The target was a RelE/ParE family toxin from a type II toxin-antitoxin system of Phaeodactylibacter, possibly a single domain of that protein. Its binding site spanned strands, adjoining loops and helical surface. The binder was a nanobody (VHH), numbered sequentially along its chain. All structures and binding effects described here were computed, not measured.

Target sequence: MVKKYKVRITPKARQDLSQIVQYLRRSESNTVATNVKRGIMEAIGRLETYPESHEAFKEISTEQVVFRRMLKWEYKIVYTVDKEELVVLVVKIYHSHQRQEEIIDELKS

Starting nanobody: EVQLVESGGGLVQAGGSLRLSCVASGIPLRSSSLAWYRQPPGNERDWVATILAFITQYADSVKGRFTVSRDNAKNTLYLQMNSLEPEDTATYYCWDLYHDIWGQGTLVTVSS

Predicted structure:
Amino acid sequence: MVKKYKVRITPKARQDLSQIVQYLRRSESNTVATNVKRGIMEAIGRLETYPESHEAFKEISTEQVVFRRMLKWEYKIVYTVDKEELVVLVVKIYHSHQRQEEIIDELKS
Amino acid sequence: EVQLVESGGGLVQAGGSLRLSCVASGIPLRSSSLAWYRQPPGNERDWVATILAFITQYADSVKGRFTVSRDNAKNTLYLQMNSLEPEDTATYYCWDLYHDIWGQGTLVTVSS
């Protein structure tokens, strides 16, 4: 049975995306920034089905909460899957060049 | 049906503390992710803090001064606000991220 999840984005992840878009607008162009925002949002929207198909982020996962990580271009999207409530919650969006230990420390803090 | 009711707002002097409560009905708080927002007079709502399972997140402007917590037995979300400043004056709302449901708000006024 294919379950459909409600996909939600935390305020922090929304700020992450806004910062990425602002950086791209300054460093590239309005067009690039718009395209990157759209692509990331479309990738997040696809998590409504088969959200557990992406790699587990074992370093921050617990027995109670599993985090997963999806790649879109150079951007990583960290989310949780709540199978009982059928909710996907995006908690962090970051560029692949950021150090993984910094991301782990932020999410565990 | 999910309902959220905030309380604990009031008038406080700068440097003071307040503790806000958000009581949920219709669902266990442990089954959701919750946030505090605030709306300063004449401005848009700003994010304050989120509680997500074992993770808490704070806006930079309140880090070190505000603490979010919950009591699952009382189905209540709390916001402990310390070292209050006049800029913290706002209506404070709790928000259920899973269900997109807001409370009615509670007013906090910080006087100098």

Initially, the nanobody's framework residues Tyr37 and Trp47 lay against target Pro11, and CDR1 touched target Glu85. CDR2 covered target Lys12, Val65, Phe67, Leu89, Val91 and Leu107, while CDR3 met target Arg8, Thr10, Asp82, Glu85 and Val87. Each round changed the best nanobody so far, termed the baseline.

In round 1, p.Ser31Lys/p.Ala53Arg/p.His99Arg was predicted to bind better and became the baseline. Three residues that had made only packing or marginal contacts now formed salt bridges: Lys31 (CDR1) with target Glu84, Arg53 (CDR2) with target Asp82, and Arg99 (CDR3) with target Glu85. Long, positive side chains plausibly suited this acidic patch, although their individual contributions were not separated.

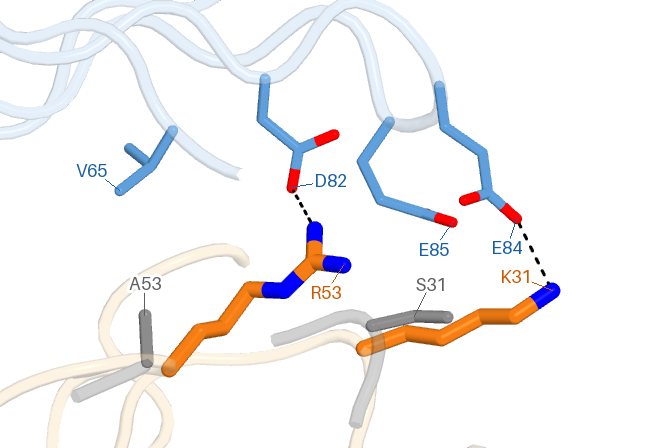
p.Ser31Lys/p.Ala53Arg near target Asp82, Glu84 and Glu85, with old side chains gray, new ones orange and target residues blue. These views use one predicted model apiece and draw its polar contacts as dashes; the text goes by what most predictions agree on, which may be fewer bonds.

Round 2 introduced p.Leu97Asp in CDR3, and predicted binding was reduced. The aspartate kept the backbone hydrogen bond to target Arg8 and added a salt bridge to it, but gave up leucine's packing on target Thr10 and Pro11. Binder Tyr37 also left Pro11, and binder Tyr98 lost its backbone bond to Arg8. The new charge pair apparently did not repay these losses.

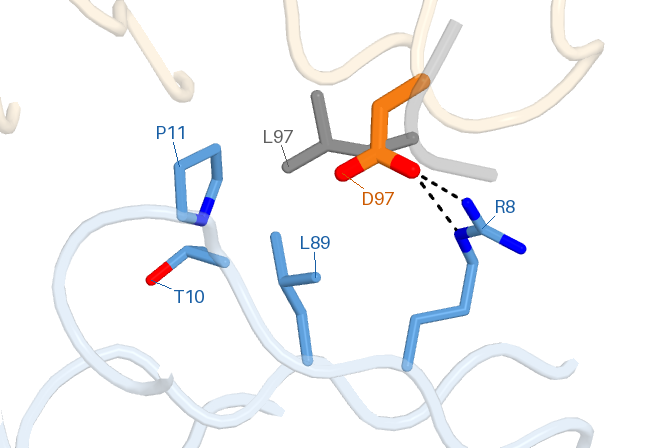
p.Leu97Asp beside target Arg8, Thr10 and Pro11.

With p.Phe54Gly in round 3, predicted binding was essentially unchanged. The CDR2 phenylalanine had rested on target Gln64 and Val65, whereas glycine made no persistent contact, suggesting that this packing contributed little.

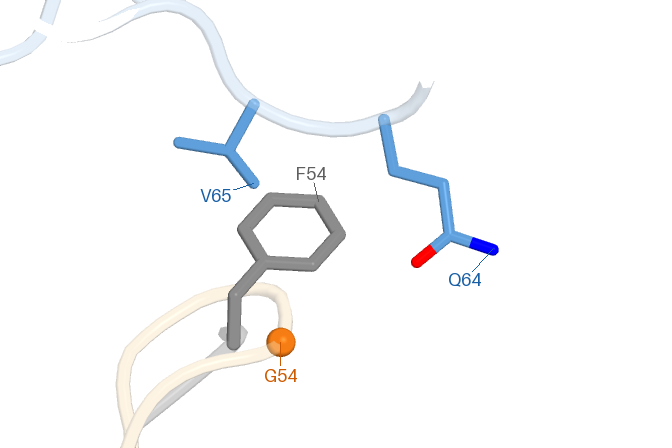
p.Phe54Gly beside target Gln64 and Val65.

The round 4 variant, p.Arg53His/p.Phe54Trp/p.Gln57Tyr, was less likely to bind, by the model. In CDR2, Trp54 shifted onto target Ile60, Thr62 and Phe67, and Tyr57 reached target Leu107 as well as Lys12. However, His53 lay against target Val65 in place of the salt bridge to Asp82, and binder Tyr98 again lost its backbone bond to target Arg8. These polar losses may have outweighed the added aromatic packing.

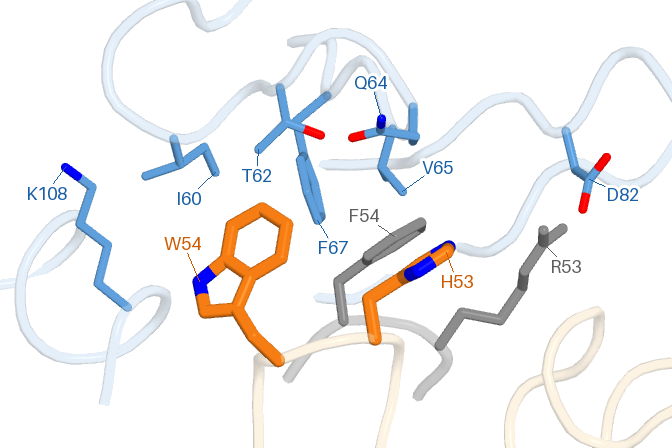
p.Arg53His/p.Phe54Trp with target Ile60, Thr62, Val65, Phe67 and Asp82.

In round 5, p.Phe54Tyr left predicted binding about the same. The ring stayed on target Val65 but no longer packed on Gln64, and the added hydroxyl found no hydrogen-bond partner on the target.

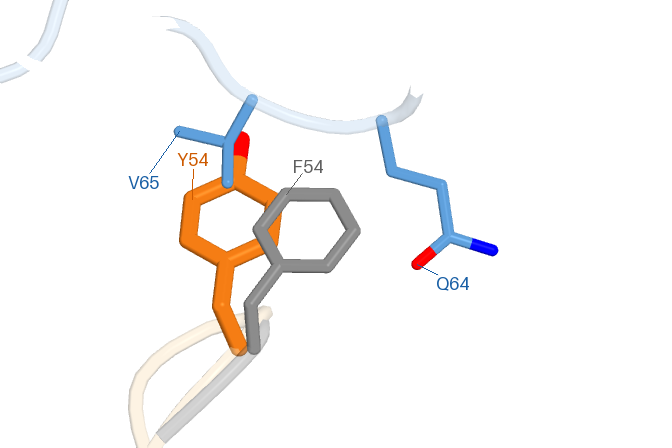
p.Phe54Tyr beside target Gln64 and Val65.

Round 6 tested p.Leu52Tyr in CDR2, which was predicted to bind more tightly and was carried forward. Leucine had only grazed target Thr10, Leu89 and Val91 in the baseline, whereas tyrosine settled against target Thr80 and Leu89. The larger ring probably filled the space over these strands better. The gain came even though binder Arg53 traded its salt bridge to target Asp82 for packing on Val65, and binder Ile55 left target Leu107.

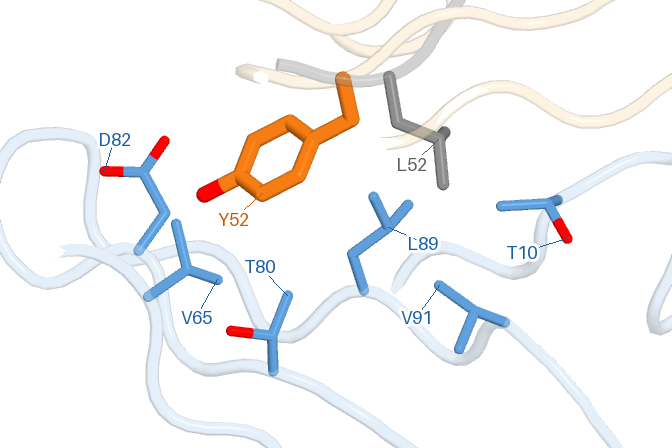
p.Leu52Tyr among target Thr10, Thr80, Leu89 and Val91.

In round 7, p.Phe54Val/p.Ile55Thr/p.Tyr98Asp was far less likely to bind, by the model, and no reliable complex was obtained. In the baseline, Phe54 had only brushed target Gln64, but Ile55 had packed on target Phe67, and Tyr98 had engaged target Arg8, Asp82, Glu85 and Val87. Replacing that CDR3 ring with a negative charge near acidic residues was a plausible cause, though not an isolated one.

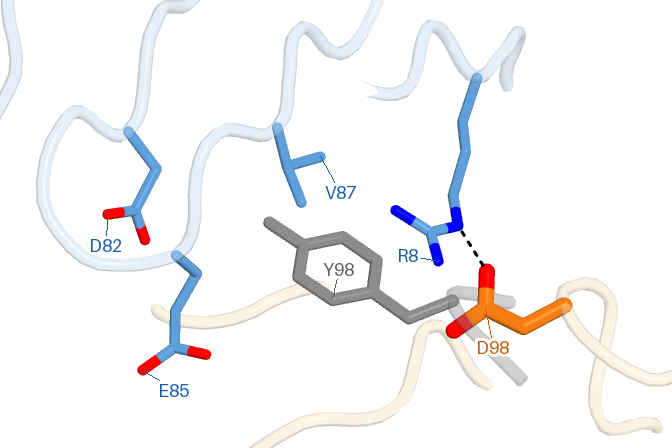
p.Tyr98Asp with target Arg8, Asp82, Glu85 and Val87.

p.Lys31Leu, in round 8, was predicted to bind more weakly. Leucine preserved the packing on target Glu85 but could not form the salt bridge to Glu84, which pointed to the value of lysine's charge. Binder Tyr52 also slid from target Thr80 toward Val91, and binder Gln57 lost a hydrogen bond to the Val91 backbone.

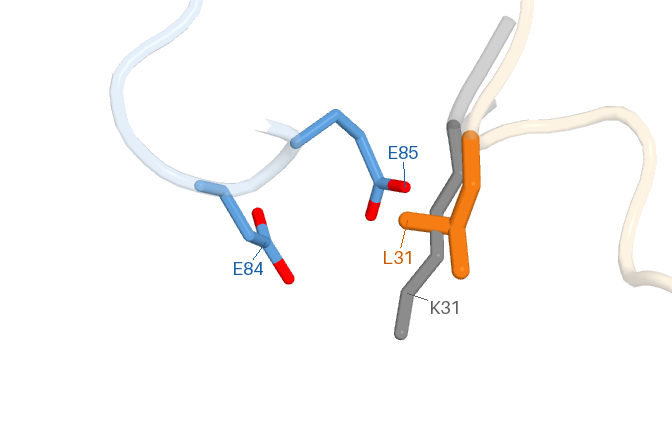
p.Lys31Leu beside target Glu84 and Glu85.

Round 9 combined p.Tyr52Phe/p.Leu97Ile/p.Arg99Ser and was predicted to bind worse. Phe52 contacted target Leu89 and Val91 rather than Thr80, Ile97 bonded to target Arg8 through the backbone but lacked leucine's packing on Leu89, and Ser99 lost the salt bridge to target Glu85. Any of these could have contributed. Binder Arg53 regained target Asp82, evidently without compensating.

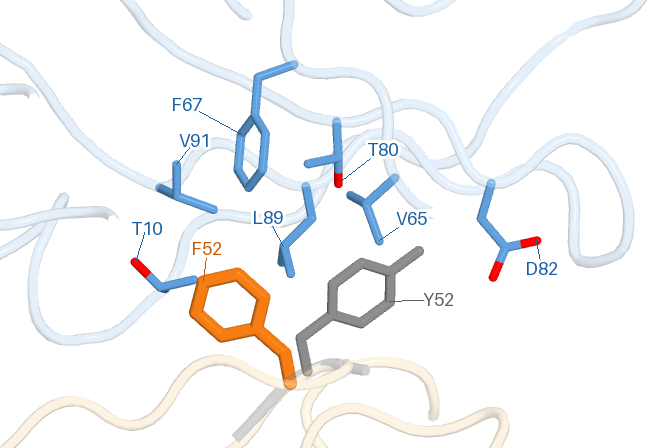
p.Tyr52Phe among target Thr80, Asp82, Leu89 and Val91.

For p.Arg30Ser/p.Thr56Leu/p.Tyr98Phe in round 10, predicted binding was about level with the baseline. Binder position 30 made no lasting contact before or after, and position 56 still only skimmed target Ser109. Phe98 lost the hydrogen bond to target Asp82 but stayed on Glu85 and Val87 and reached Leu89. Binder Tyr52 and Arg53 took up polar contacts with Asp82, perhaps covering for the missing hydroxyl.

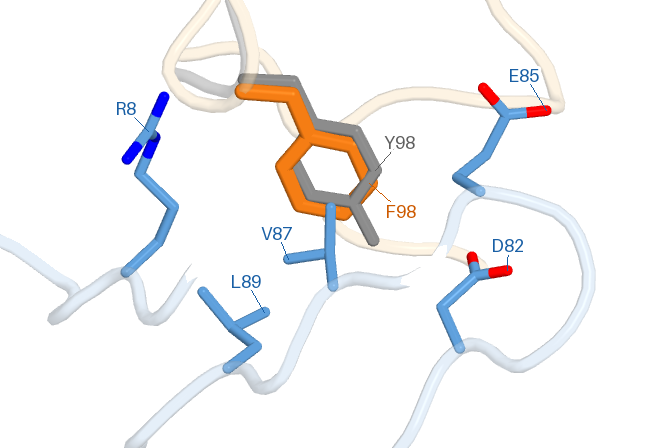
p.Tyr98Phe with target Asp82, Glu85, Val87 and Leu89.

Round 11 brought p.Gln57Trp, with no clear shift in predicted binding. Glutamine had packed on target Lys12 and hydrogen-bonded to Thr10 and the Val91 backbone, whereas tryptophan simply lay against Val91. That nonpolar contact, with the return of the bridge from binder Arg53 to target Asp82, may have balanced the lost bonds.

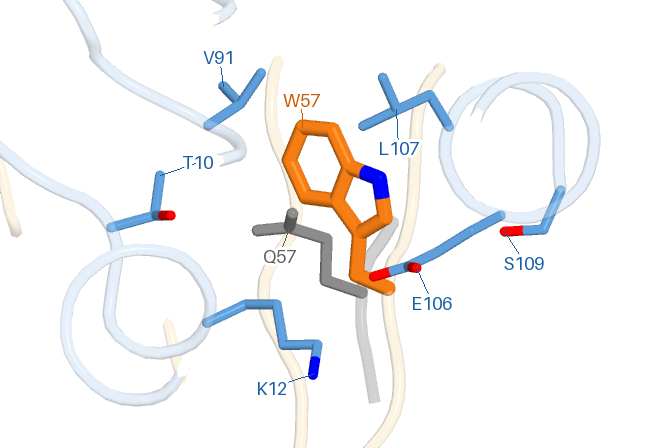
p.Gln57Trp near target Thr10, Lys12 and Val91.

In round 12, p.Arg30Asn/p.Arg99Asp reduced predicted binding. Binder position 30 remained out of steady contact, while Asp99 lost the salt bridge to target Glu85. Charge reversal beside the acidic loop was the likelier explanation, consistent with round 9, which had also removed Arg99.

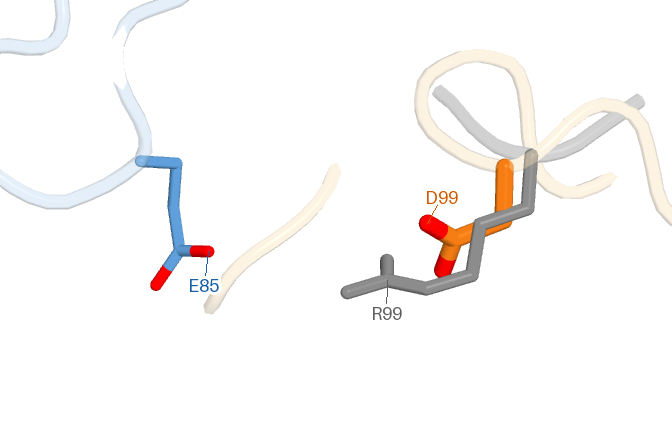
p.Arg99Asp near target Glu85.

The round 13 pair, p.Ser33Arg/p.Gln57Glu, was predicted to bind much worse and yielded no dependable pose. Ser33 in CDR1 had lain just within reach of target Leu89, where a bulky, charged arginine might not fit. Glutamate, unlike Gln57, would be unable to donate a side-chain hydrogen bond near target Thr10 and Val91. Because tryptophan had been tolerated there, lost bonds alone seemed insufficient, and crowding or a poorly placed charge may have been responsible.

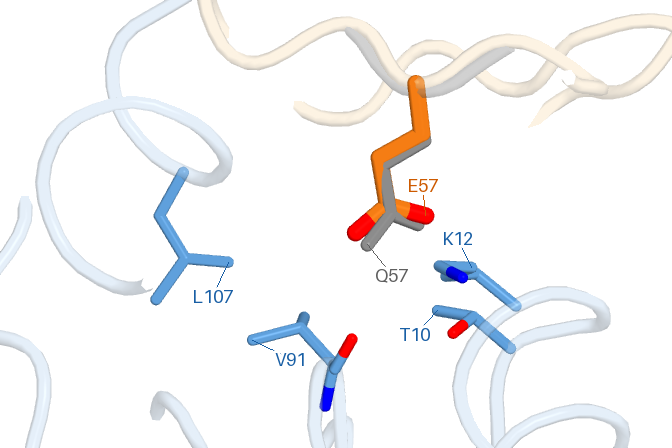
p.Gln57Glu laid onto the earlier design's pose, with target Thr10, Lys12 and Val91.

In round 14, p.Arg53Tyr/p.Gln57Trp was predicted to bind more weakly. Tyr53 extended the packing on target Val65 to Gln64, Trp57 lay on target Lys12 and Val91 without glutamine's hydrogen bonds, and binder Lys31 stopped packing on target Glu85. Since p.Gln57Trp alone had been neutral, the comparison implicated p.Arg53Tyr, possibly because tyrosine could not form a salt bridge with target Asp82.

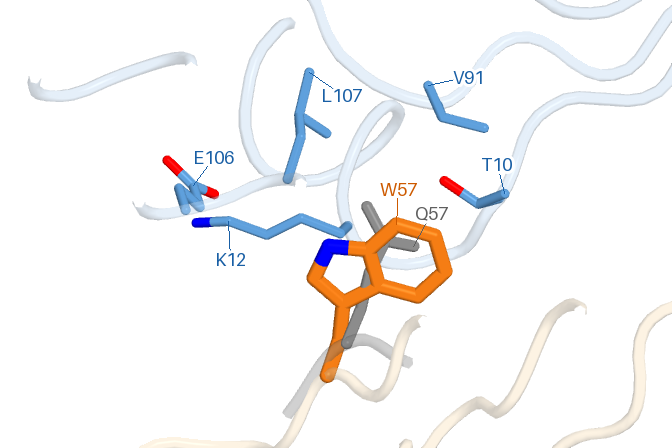
p.Gln57Trp with target Thr10, Lys12 and Val91.

Round 15 applied p.Thr56Lys/p.Tyr98Phe; predicted binding was improved, and the variant became the baseline. Phe98 kept the backbone bond to target Arg8 and packed on Asp82, Glu85, Val87 and now Leu89. In place of the lost hydroxyl, binder Tyr52 hydrogen-bonded to target Asp82 and binder Arg53 bridged to it, while binder Phe54 reached target Phe67. Lys56 in CDR2, like threonine, only brushed target Ser109. Much of this arrangement had appeared in round 10 without benefit, so the contacts did not fully explain the gain.

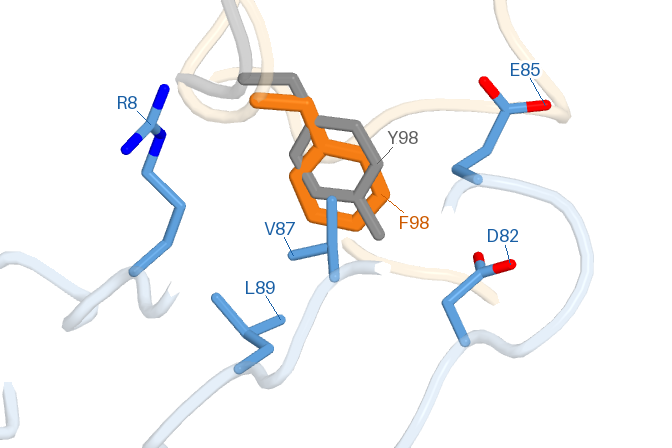
p.Tyr98Phe with target Arg8, Asp82, Glu85, Val87 and Leu89.

Predicted binding held roughly steady with p.Ser33Ala/p.Ile55Val in round 16. Ala33 stayed in marginal contact with target Leu89 and Val55 still packed on target Phe67, although binder Leu97 left target Thr10. Both conservative changes appeared to be tolerated.

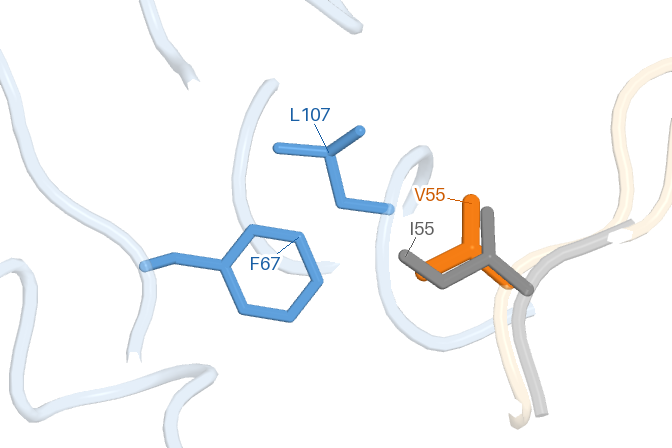
p.Ile55Val beside target Phe67 and Leu107.

In round 17, p.Ile55Val/p.Lys56Thr/p.Leu97Ile was less likely to bind, by the model. Val55 now only grazed target Phe67, Thr56 remained at the fringe near target Ser109, and binder Phe54 lost its packing on target Thr62, Val65 and Phe67. Ile97 kept the backbone bond to target Arg8 but packed on that residue instead of Thr10 and Leu89. As valine had been tolerated in round 16, suspicion fell on the other changes or on the combination.

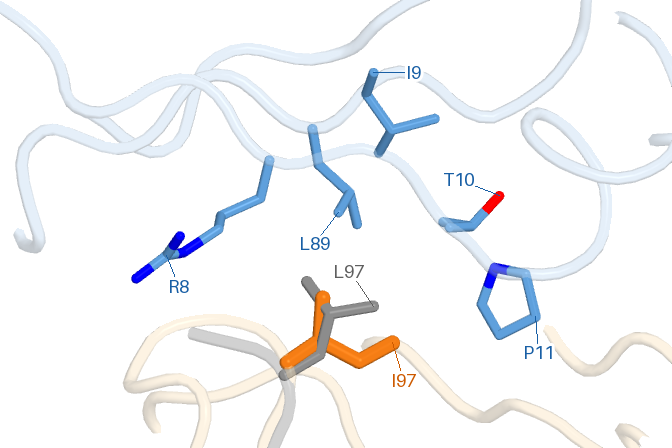
p.Leu97Ile among target Arg8, Thr10 and Leu89.

The best design was that of round 15, p.Ser31Lys/p.Leu52Tyr/p.Ala53Arg/p.Thr56Lys/p.Tyr98Phe/p.His99Arg relative to the start. It was predicted to bind far better than the starting nanobody, with moderate confidence in the modelled interface.

Final nanobody: EVQLVESGGGLVQAGGSLRLSCVASGIPLRKSSLAWYRQPPGNERDWVATIYRFIKQYADSVKGRFTVSRDNAKNTLYLQMNSLEPEDTATYYCWDLFRDIWGQGTLVTVSS

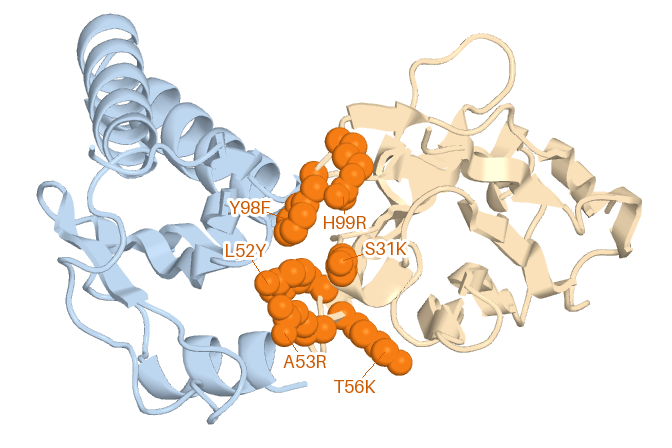
The final complex, with the target pale blue, the binder pale orange and side chains that differ from the start as orange spheres.

Overall, the predictions favored positive side chains facing the target's acidic patch: binder Lys31 for Glu84, Arg99 for Glu85 and, with a less consistent salt bridge, Arg53 for Asp82. They also favored ring and aliphatic packing over target Thr10, Thr80, Val87 and Leu89, supplied by binder Tyr52, Leu97 and an aromatic residue at 98. Backbone bonds to target Arg8, framework packing on target Pro11 and a branched nonpolar residue at binder position 55 against target Phe67 completed the interface. Binder position 54 was permissive, and 57 accepted glutamine or tryptophan, while Lys56 was retained without a clear contact role. The predictions argued against removing the positive charges or trading Leu97 for a charge pair. With less certainty, because the changes came in combination, they also disfavored isoleucine at binder position 97, acidic residues at 57, 98 or 99, and arginine at 33.